# Fitting a nanobody to a phospholipid N-methyltransferase-like protein

A phenylalanine on one of the target's strands sits at the heart of this binding site, with all three binding loops of a nanobody pressed against it. The target is a phospholipid N-methyltransferase-like protein from Zetaproteobacteria, and the site is a largely nonpolar stretch of strands flanked by a helix and loops. All structures and binding effects here are computed, not measured.

Target sequence: MVGLLPLETEVVVEFGAGTGPMTKALLDTGFSPDNLYVFELSEQLCLHLKNRFPAVHVINASAADIMDLDRKVCAIISSLPLKSIPDATVSEILAAAQKKLRPGGYFVQFTYDLIRYHEVFDVGFRHVSKHVVWANLPPARIDIFQKI

Starting nanobody: EVQLVESGGGVVQPGGSLRLSCAASGFISNVDVNYWYRQAAGIERELIASIILGVLPRYVDSVKGRFTISRDNSENTMYLQMNSLRAEDTGLYYCARKDLTYVGGRFYDVNGELYWGQGTLVTVSS

Folding the sequences together gives this model.
């Protein structure tokens, strides 16, 4: 069985990449830059990312603009501070993400809210795991959701 | 101070199976990328499989469909299930790990270096 043959499993989107250490980690696994999309609101961070990773798709826009991709996505890695973003914007971003994820695709959310995750994930997703990274300063929470 | 210890190597016949383990100890983060490399005699070490955040596996073509990488977050252990083994799979298998940190809502690469295990030998021979 060749259950890992990867056409749609190879597109990964990063929300809020910063200076790109997760972006670099993805590339270091042999991930094609053409299959990697980064949404970052900061113009200066986008310039840095484009200089560092010229073949990666760096998009200086809201993460909601993932709706404009004409590719299905196998995973989204998000460091967006969902508690600091207006609720209407969070709903728009997460609805767009849900639509663009392929069935069985993953949404990985990093947060400093050690107790709660956003209620939109209660519909259409299975909560695969929760981890608190106590070694992180401050401690962080990783939630992994899988689109049903 | 992260230490990686591989186990599960051995001698097996073609068509057989082995399961390698890579146990991590020390300061462990689940914000990580885990790797399996192999090195055959006279050849440079090659990346064969990786898993990002325990859920995004990738494989080189020569092992796709035969090998499965997985990670048990609760045990800080990464696995490589190797099925349908061939003579060309003979070599020294290394696990490796990159840790990230998450500060101020962003990821940072603390050292830029991989942590490496010492290797476990796999011999596929008839």
């Amino acid at each position: 069985m060749v259950g890992l043959l990867p056409l749609e499993t190879e597109v990964v989107v990063e929300f809020g990449a910063g200076t790109g250490p997760m972006t670099k980690a993805l590339l270091d696994t042999g991930f094609s830059p053409d299959n990697l999309y980064v949404f970052e609101l900061s113009e200066q961070l986008c310039l840095h990312l484009k200089n560092r990773f010229p073949a990666v798709h760096v998009i200086n826009a809201s993460a909601a603009d993932i709706m404009d991709l004409d590719r299905k996505v196998c995973a989204i890695i998000s460091s967006l501070p969902l508690k600091s973003i207006p609720d209407a914007t969070v709903s728009e971003i997460l609805a767009a993400a849900q639509k663009k994820l392929r069935p069985g695709g993953y949404f990985v959310q990093f947060t400093y809210d050690l107790i709660r995750y956003h209620e939109v994930f209660d519909v259409g997703f299975r909560h695969v795991s929760k981890h608190v990274v106590w070694a992180n300063l401050p401690p962080a929470r990783i939630d992994i959701f899988q689109k049903i | 101070e992260v230490q990686l210890v591989e186990s599960g190597g051995g001698v097996v016949q073609p068509g057989g199976s082995l399961r390698l383990s890579c146990a991590a100890s020390g300061f462990i983060s689940n914000v990580d990328v885990n790797y399996w490399y192999r090195q055959a005699a006279g050849i440079e070490r090659e990346l064969i499989a990786s898993i990002i955040l325990g859920v995004l596996p990738r494989y080189v073509d020569s092992v796709k469909g035969r090998f499965t990488i997985s990670r048990d977050n609760s045990e800080n252990t990464m696995y490589l299930q190797m099925n349908s083994l061939r003579a060309e799979d003979t070599g020294l298998y290394y696990c490796a790990r990159k840790d990230l940190t998450y500060v101020g809502g962003r990821f940072y690469d603390v050292n830029g270096e991989l942590y490496w295990g010492q290797g476990t030998l796999v011999t596929v021979s008839s």

Numbering runs sequentially along each chain and follows no antibody scheme. At the start, the binder's CDR2 reaches from the target's helix around Leu26 onto the strands, while CDR3 covers target Met22, Phe110 and Tyr112. Each trial alters the baseline, meaning the best design so far.

## The strand surface and its neighboring loops

The Leu56→Ile variant is predicted to bind the target better. In CDR2, the binder's leucine rests on target Ala75, whereas isoleucine also meets Phe31 and Ile77. The two side chains are the same size, so branching closer to the backbone probably suits this nonpolar patch. Binder Tyr59 loses its contact with target Leu4, and binder Val103 its backbone hydrogen bond to target Tyr112, but Ile56 enters the baseline.

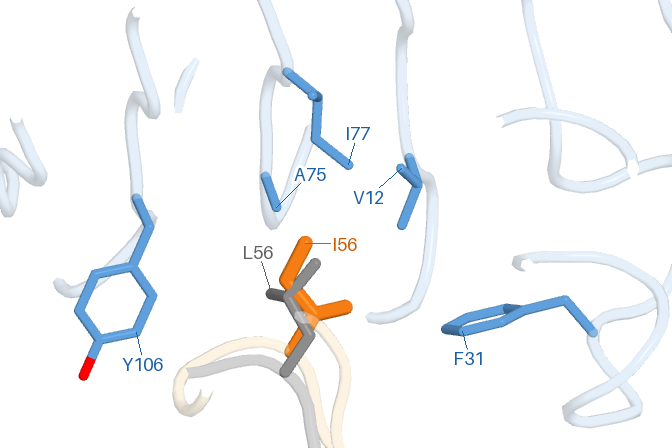
Leu56→Ile beside target Phe31, Ala75 and Ile77, with the old side chain in gray, the new one in orange and target residues in blue. Only one of the repeated predictions is pictured each time, with dashes for its possible hydrogen bonds; the text follows the consensus of the predictions, so the two can differ.

The binder's CDR3 is next altered by Val103→Ile/Gly105→Arg/Arg106→Ala, and its predicted grip loosens. Position 103 stays peripheral, and position 105 keeps its backbone hydrogen bond to target Tyr112. Alanine gives up the old arginine's contact with target Gly18, while binder Tyr102 loses its hydrogen bond to the target's Phe110 backbone. The loop may sit less snugly, though no single substitution can be blamed.

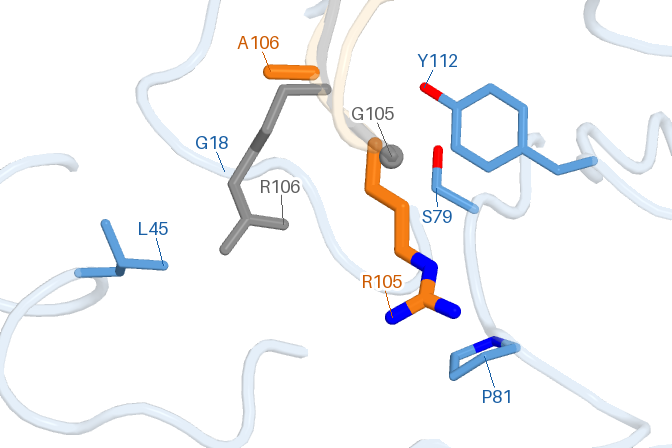
Gly105→Arg/Arg106→Ala with target Gly18, Ser79 and Tyr112.

## Along the helix

The effect of Asn30→Thr/Ile56→Met/Arg58→Ile is computed to be strongly unfavorable for binding. The variant cannot be placed reliably on the target, so only the old contacts offer clues. Binder Asn30 hydrogen-bonds to target His131, and binder Arg58 to the backbone of target Gly30. An isoleucine side chain cannot make that second bond, and flexible methionine may fit the patch at position 56 less well.

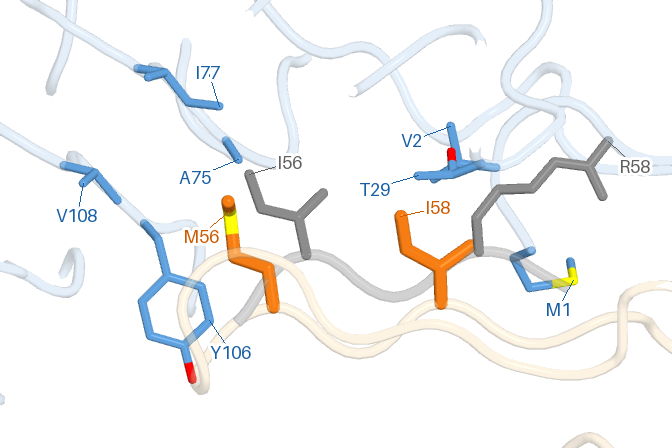
Ile56→Met/Arg58→Ile with target Thr29, Ala75 and Ile77.

In predicted binding, the Phe27→His/Tyr35→Arg variant is severely impaired, and its position on the target is uncertain. In the baseline, these two CDR1 rings lie against target Ala135 and Thr29, respectively. Both replacements are more polar and may sacrifice that packing.

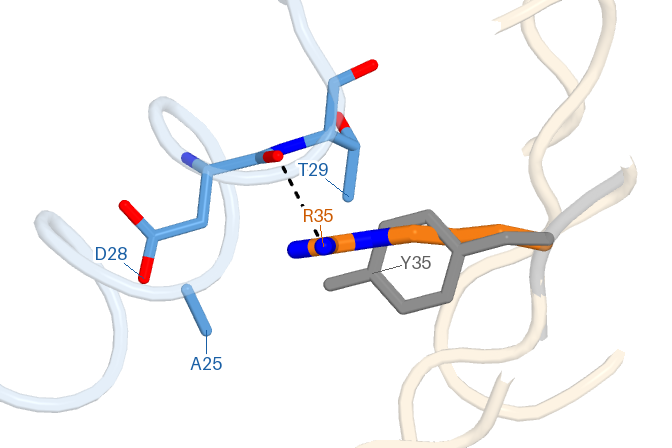
Tyr35→Arg with target Ala25, Asp28 and Thr29.

Carrying Phe27→Leu/Pro57→Ile/Phe107→His, the binder forms a weaker modelled interaction than the baseline does. Its Phe107 spans target Met22, Ile77 and Phe110, but histidine rests only on Pro21. Binder Leu27 also lets go of target Ala135. The new Ile57 gains packing against target Glu8 and backbone hydrogen bonding with Thr9, which apparently cannot make up for the lost aromatic contacts.

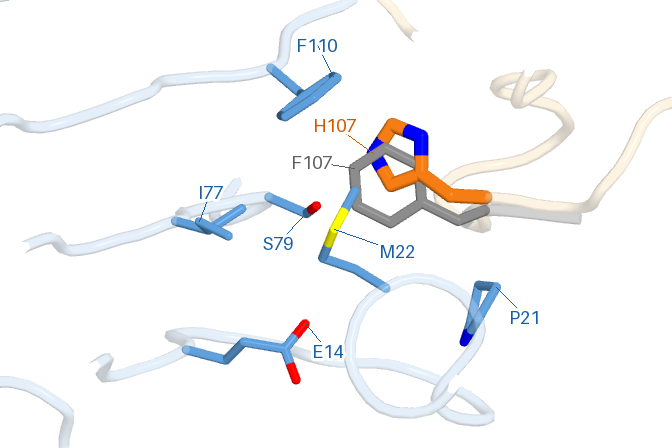
Phe107→His among target Pro21, Met22, Ile77 and Phe110.

Asp109→Glu in the binder is predicted to weaken binding. This CDR3 aspartate only grazes target Pro21, and glutamate keeps the charge while adding one methylene group. No dependable bound structure emerges, and the old contacts do not explain the loss.

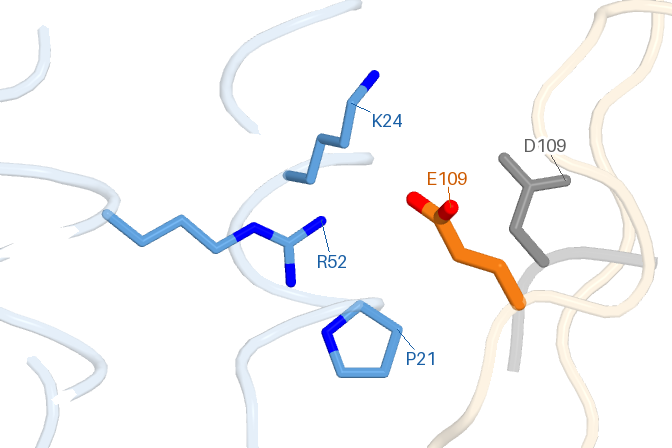
Asp109→Glu with target Pro21, Lys24 and Arg52.

The Asn30→Ile/Ile52→Lys/Lys98→Gly variant is expected to bind far worse, and its placement is unresolved. Binder Ile52 normally leans on target Leu26 and Thr29, where a charged lysine could be costly to bury. Isoleucine at position 30 cannot keep the side-chain hydrogen bond to target His131, and glycine may loosen the base of CDR3. Any of these could contribute.

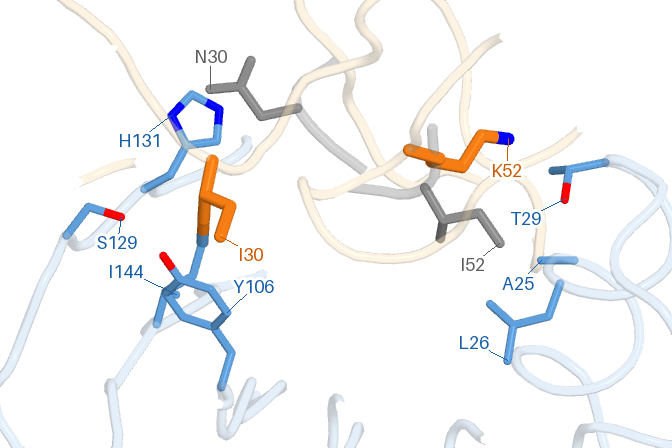
Asn30→Ile/Ile52→Lys with target Leu26, Thr29 and His131.

## The CDR3 tip and the CDR2 patch

Altering CDR3 by Tyr102→His/Gly105→Asn/Tyr108→Trp greatly loosens the binder's predicted grip, leaving no trustworthy bound arrangement. Binder Tyr102 ordinarily nestles among target Ser79, Phe110, Tyr112 and Ala140, a pocket that the smaller, more polar histidine may fill poorly. Replacing Gly105 could also disturb its backbone bond to target Tyr112. Binder Tyr108 has little contact to lose.

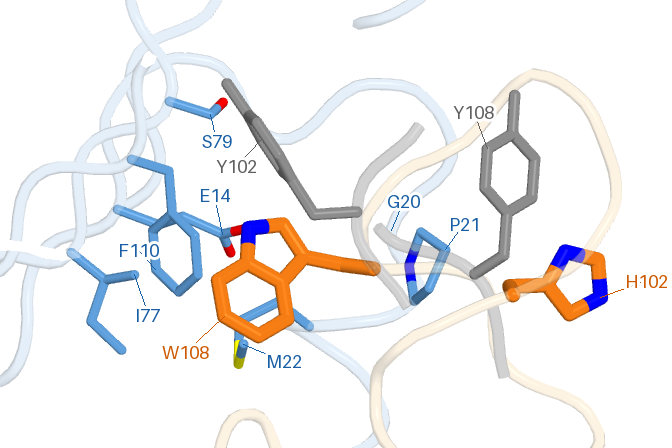
Tyr102→His/Tyr108→Trp, laid onto the earlier design's pose, with target Pro21, Ser79 and Phe110.

The computed effect of Ile28→Thr/Tyr102→Phe is roughly neutral for binding. Without the hydroxyl, binder position 102 loses its hydrogen bond to the target's Phe110 backbone, yet the ring still sits against Ser79, Phe110 and Tyr112. Binder Thr28 merely brushes the target. This suggests that the ring matters more than its hydroxyl. The baseline stays as it is.

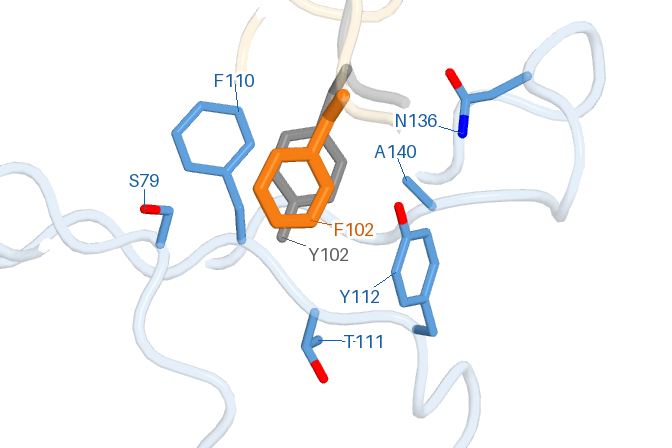
Tyr102→Phe among target Ser79, Phe110, Tyr112 and Ala140.

As far as modelled binding goes, the Ile56→Val/Thr101→Gln variant is impaired. Valine keeps target Phe31 and Ala75 but, being a carbon shorter, no longer reaches Ile77. Binder Gln101 gains contact with target Asn136 and a hydrogen bond to the backbone of Ala135. The lost reach is a plausible cause, since Leu56 also misses target Ile77, but the two substitutions are not tested apart.

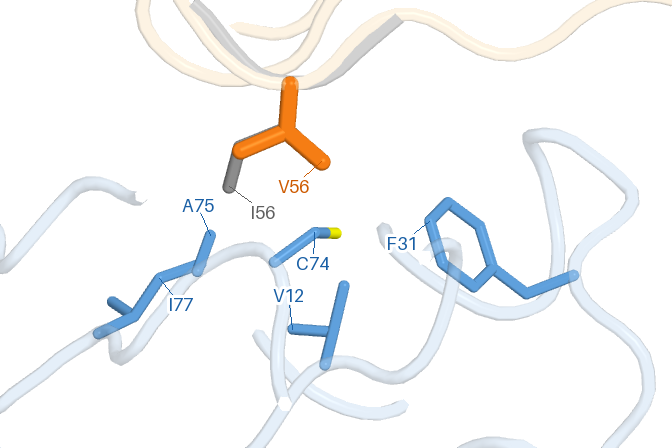
Ile56→Val beside target Phe31, Ala75 and Ile77.

With Val55→Tyr, the binder's predicted interaction is weaker than the baseline's. This CDR2 valine lies against target Tyr106 and Ile144. Tyrosine keeps the Ile144 contact and hydrogen-bonds to target Ser129, but leaves Tyr106, while the neighboring binder Ile56 comes off target Ile77. The larger ring seems to shift CDR2, at a cost that the new bond does not repay.

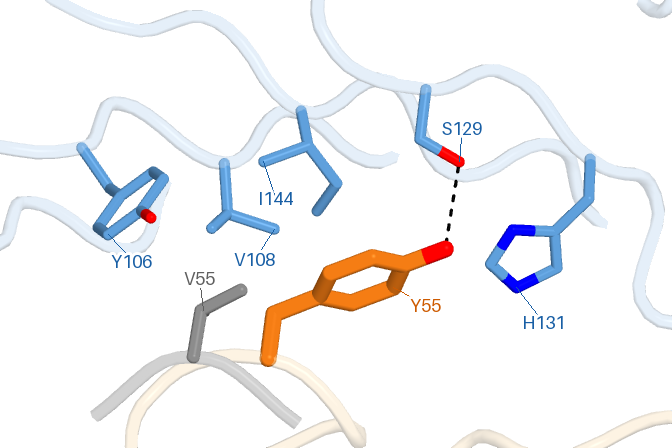
Val55→Tyr with target Tyr106, Ser129 and Ile144.

## The pocket beside target Phe110

Ile52→Val/Thr101→Leu/Tyr102→Phe in the binder strengthens predicted binding. Val52 keeps target Leu26 but drops Thr29, and Leu101 only skims target Asn136. Phe102 retains the tyrosine's packing, losing the hydroxyl's hydrogen bond and gaining a backbone bond to target Tyr112.

Elsewhere, binder Ile56 now reaches target Val12, binder Arg58 bonds to the target's Thr29 backbone, and binder Phe107 meets target Pro21. The gain may come from both loops settling together, with no one substitution earning the credit. All three join the baseline.

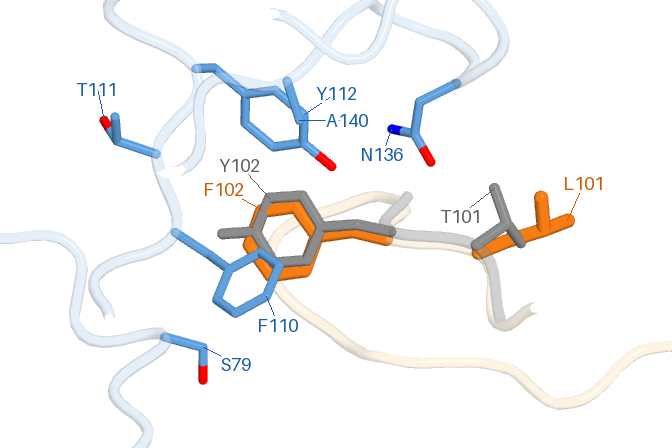
Thr101→Leu/Tyr102→Phe with target Phe110, Tyr112 and Asn136.

The Phe102→Trp/Gly112→Pro variant is predicted to bind better than this new baseline. Tryptophan extends the pocket contacts to target Thr111 and hydrogen-bonds to Ser79, although the backbone bond to Tyr112 goes. Its indole offers a broad face and an NH donor, which plausibly suit a pocket lined with both aromatic and polar groups. Binder Pro112 makes no lasting contact but could stiffen CDR3. Both substitutions are carried forward.

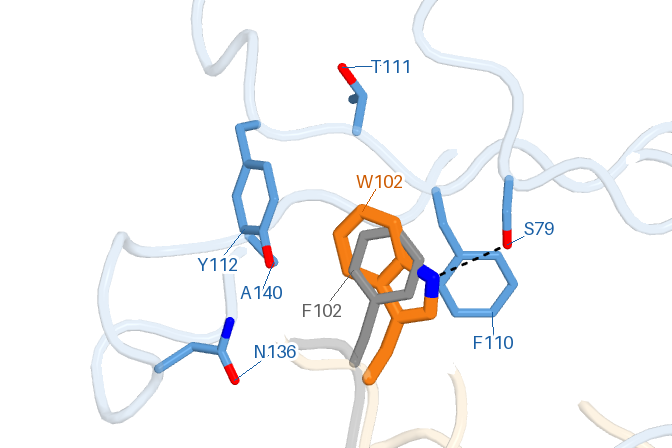
Phe102→Trp among target Ser79, Phe110, Thr111 and Tyr112.

When the binder is altered by Leu101→Arg/Trp102→Tyr, its modelled hold slackens. Arg101 hardly engages the target. Tyr102 touches the same pocket residues as tryptophan and bonds to the target's Phe110 backbone, but lacks the bond to Ser79. The smaller ring, that missing bond or the added charge could be responsible.

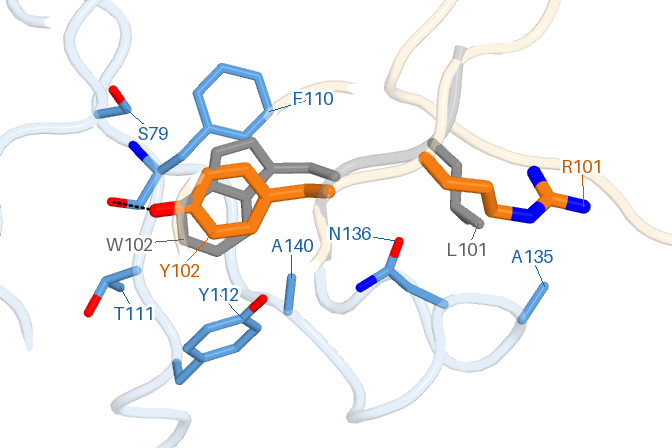
Leu101→Arg/Trp102→Tyr with target Ser79, Phe110, Ala135 and Asn136.

## Between the helix end and the pocket

Val52→Ile/Pro57→Glu/Trp102→Tyr is computed to be highly unfavorable for binding. Ile52 regains target Thr29, but binder Ile56 loses target Val12, and Tyr102 again makes no hydrogen bond to target Ser79. Glu57 only flits past the target's N-terminus. Removing proline may relax CDR2, though these modest contact changes do not fully explain so large a drop.

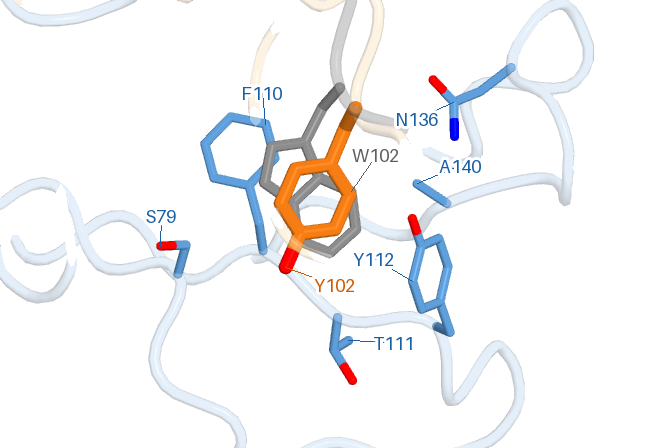
Trp102→Tyr among target Ser79, Phe110, Tyr112 and Ala140.

Predicted binding is badly impaired in the Ser50→Glu/Trp102→Leu/Gly104→Met variant, which has no clear placement on the target. Glutamate puts a longer, charged side chain where binder Ser50 meets target Thr29. Leucine removes the pocket's ring, and methionine replaces a glycine whose backbone bonds to target Tyr112. Each is a possible cause.

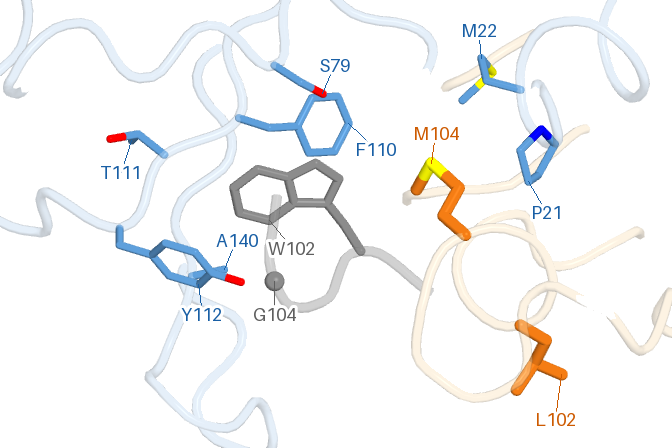
Trp102→Leu/Gly104→Met, laid onto the earlier design's pose, with target Ser79, Phe110 and Tyr112.

Carrying Arg58→Gln alone, the binder is expected to interact far more weakly than the baseline. Arginine lies along target Gly30 and Phe31 and hydrogen-bonds to the Gly30 backbone, while glutamine keeps only the Phe31 contact. Arginine's reach and positive charge probably suit the exposed carbonyls just past the end of the helix.

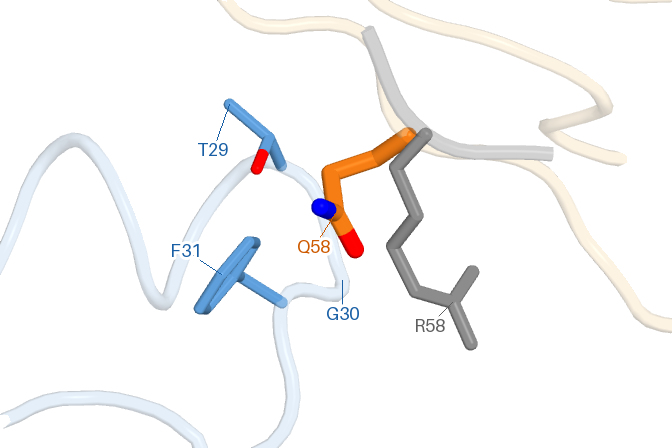
Arg58→Gln beside target Thr29, Gly30 and Phe31.

Trp102→Leu by itself sharply weakens the binder's predicted binding. Leucine still touches target Phe110 and Tyr112, and its backbone bonds to Tyr112 and Asn136, but it loses Ser79, Thr111 and Ala140. This trial isolates the position and suggests that a nonpolar side chain must also be broad enough to fill the pocket.

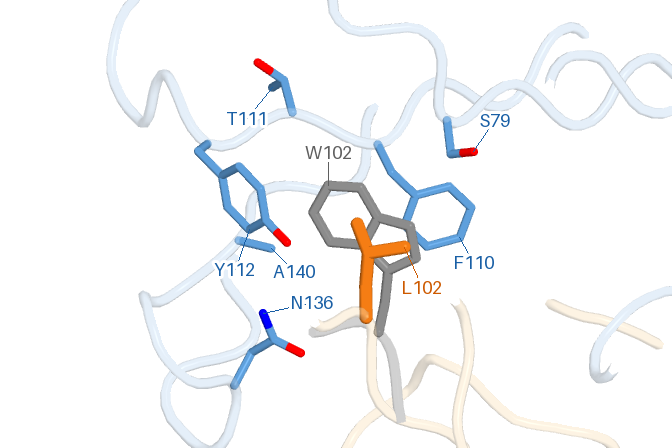
Trp102→Leu among target Ser79, Phe110, Thr111 and Ala140.

## The whole interface

The best design overall carries Ile52→Val/Leu56→Ile/Thr101→Leu/Tyr102→Trp/Gly112→Pro. It is predicted to bind far better than the starting nanobody, and its interface is modelled with confidence.

Final nanobody: EVQLVESGGGVVQPGGSLRLSCAASGFISNVDVNYWYRQAAGIERELIASIVLGVIPRYVDSVKGRFTISRDNSENTMYLQMNSLRAEDTGLYYCARKDLLWVGGRFYDVNPELYWGQGTLVTVSS

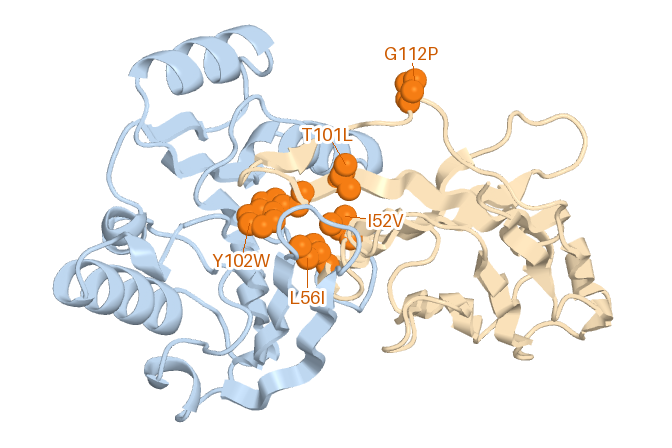
The final complex, with the target in pale blue, the binder in pale orange and side chains that differ from the start as orange spheres.

In CDR3, the predictions favor a large aromatic residue at binder position 102, filling the pocket formed by target Ser79, Phe110, Thr111, Tyr112 and Ala140. Tryptophan, introduced together with binder Pro112, fares best. The favored design also keeps Phe107 against target Met22, Ile77 and Phe110, and glycines at binder positions 104 and 105, although these are only ever replaced alongside other residues.

In CDR2, the predictions favor isoleucine at position 56 to reach target Ile77, a compact valine at 55 against target Tyr106 and Ile144, and arginine at 58 to bond with the target's Gly30 backbone. Each of these preferences is backed by a single substitution. A nonpolar side chain at 52, facing target Leu26, is a more tentative choice.

The clearest changes to avoid are shrinking binder position 102 to leucine, trading Arg58 for glutamine, enlarging Val55 to tyrosine and lengthening Asp109 to glutamate. Combinations that put a new charge against the helix, at binder positions 35, 50 or 52, also fare very poorly. Across this site, the predictions favor preserving close nonpolar packing at the center over adding hydrogen bonds at the rim.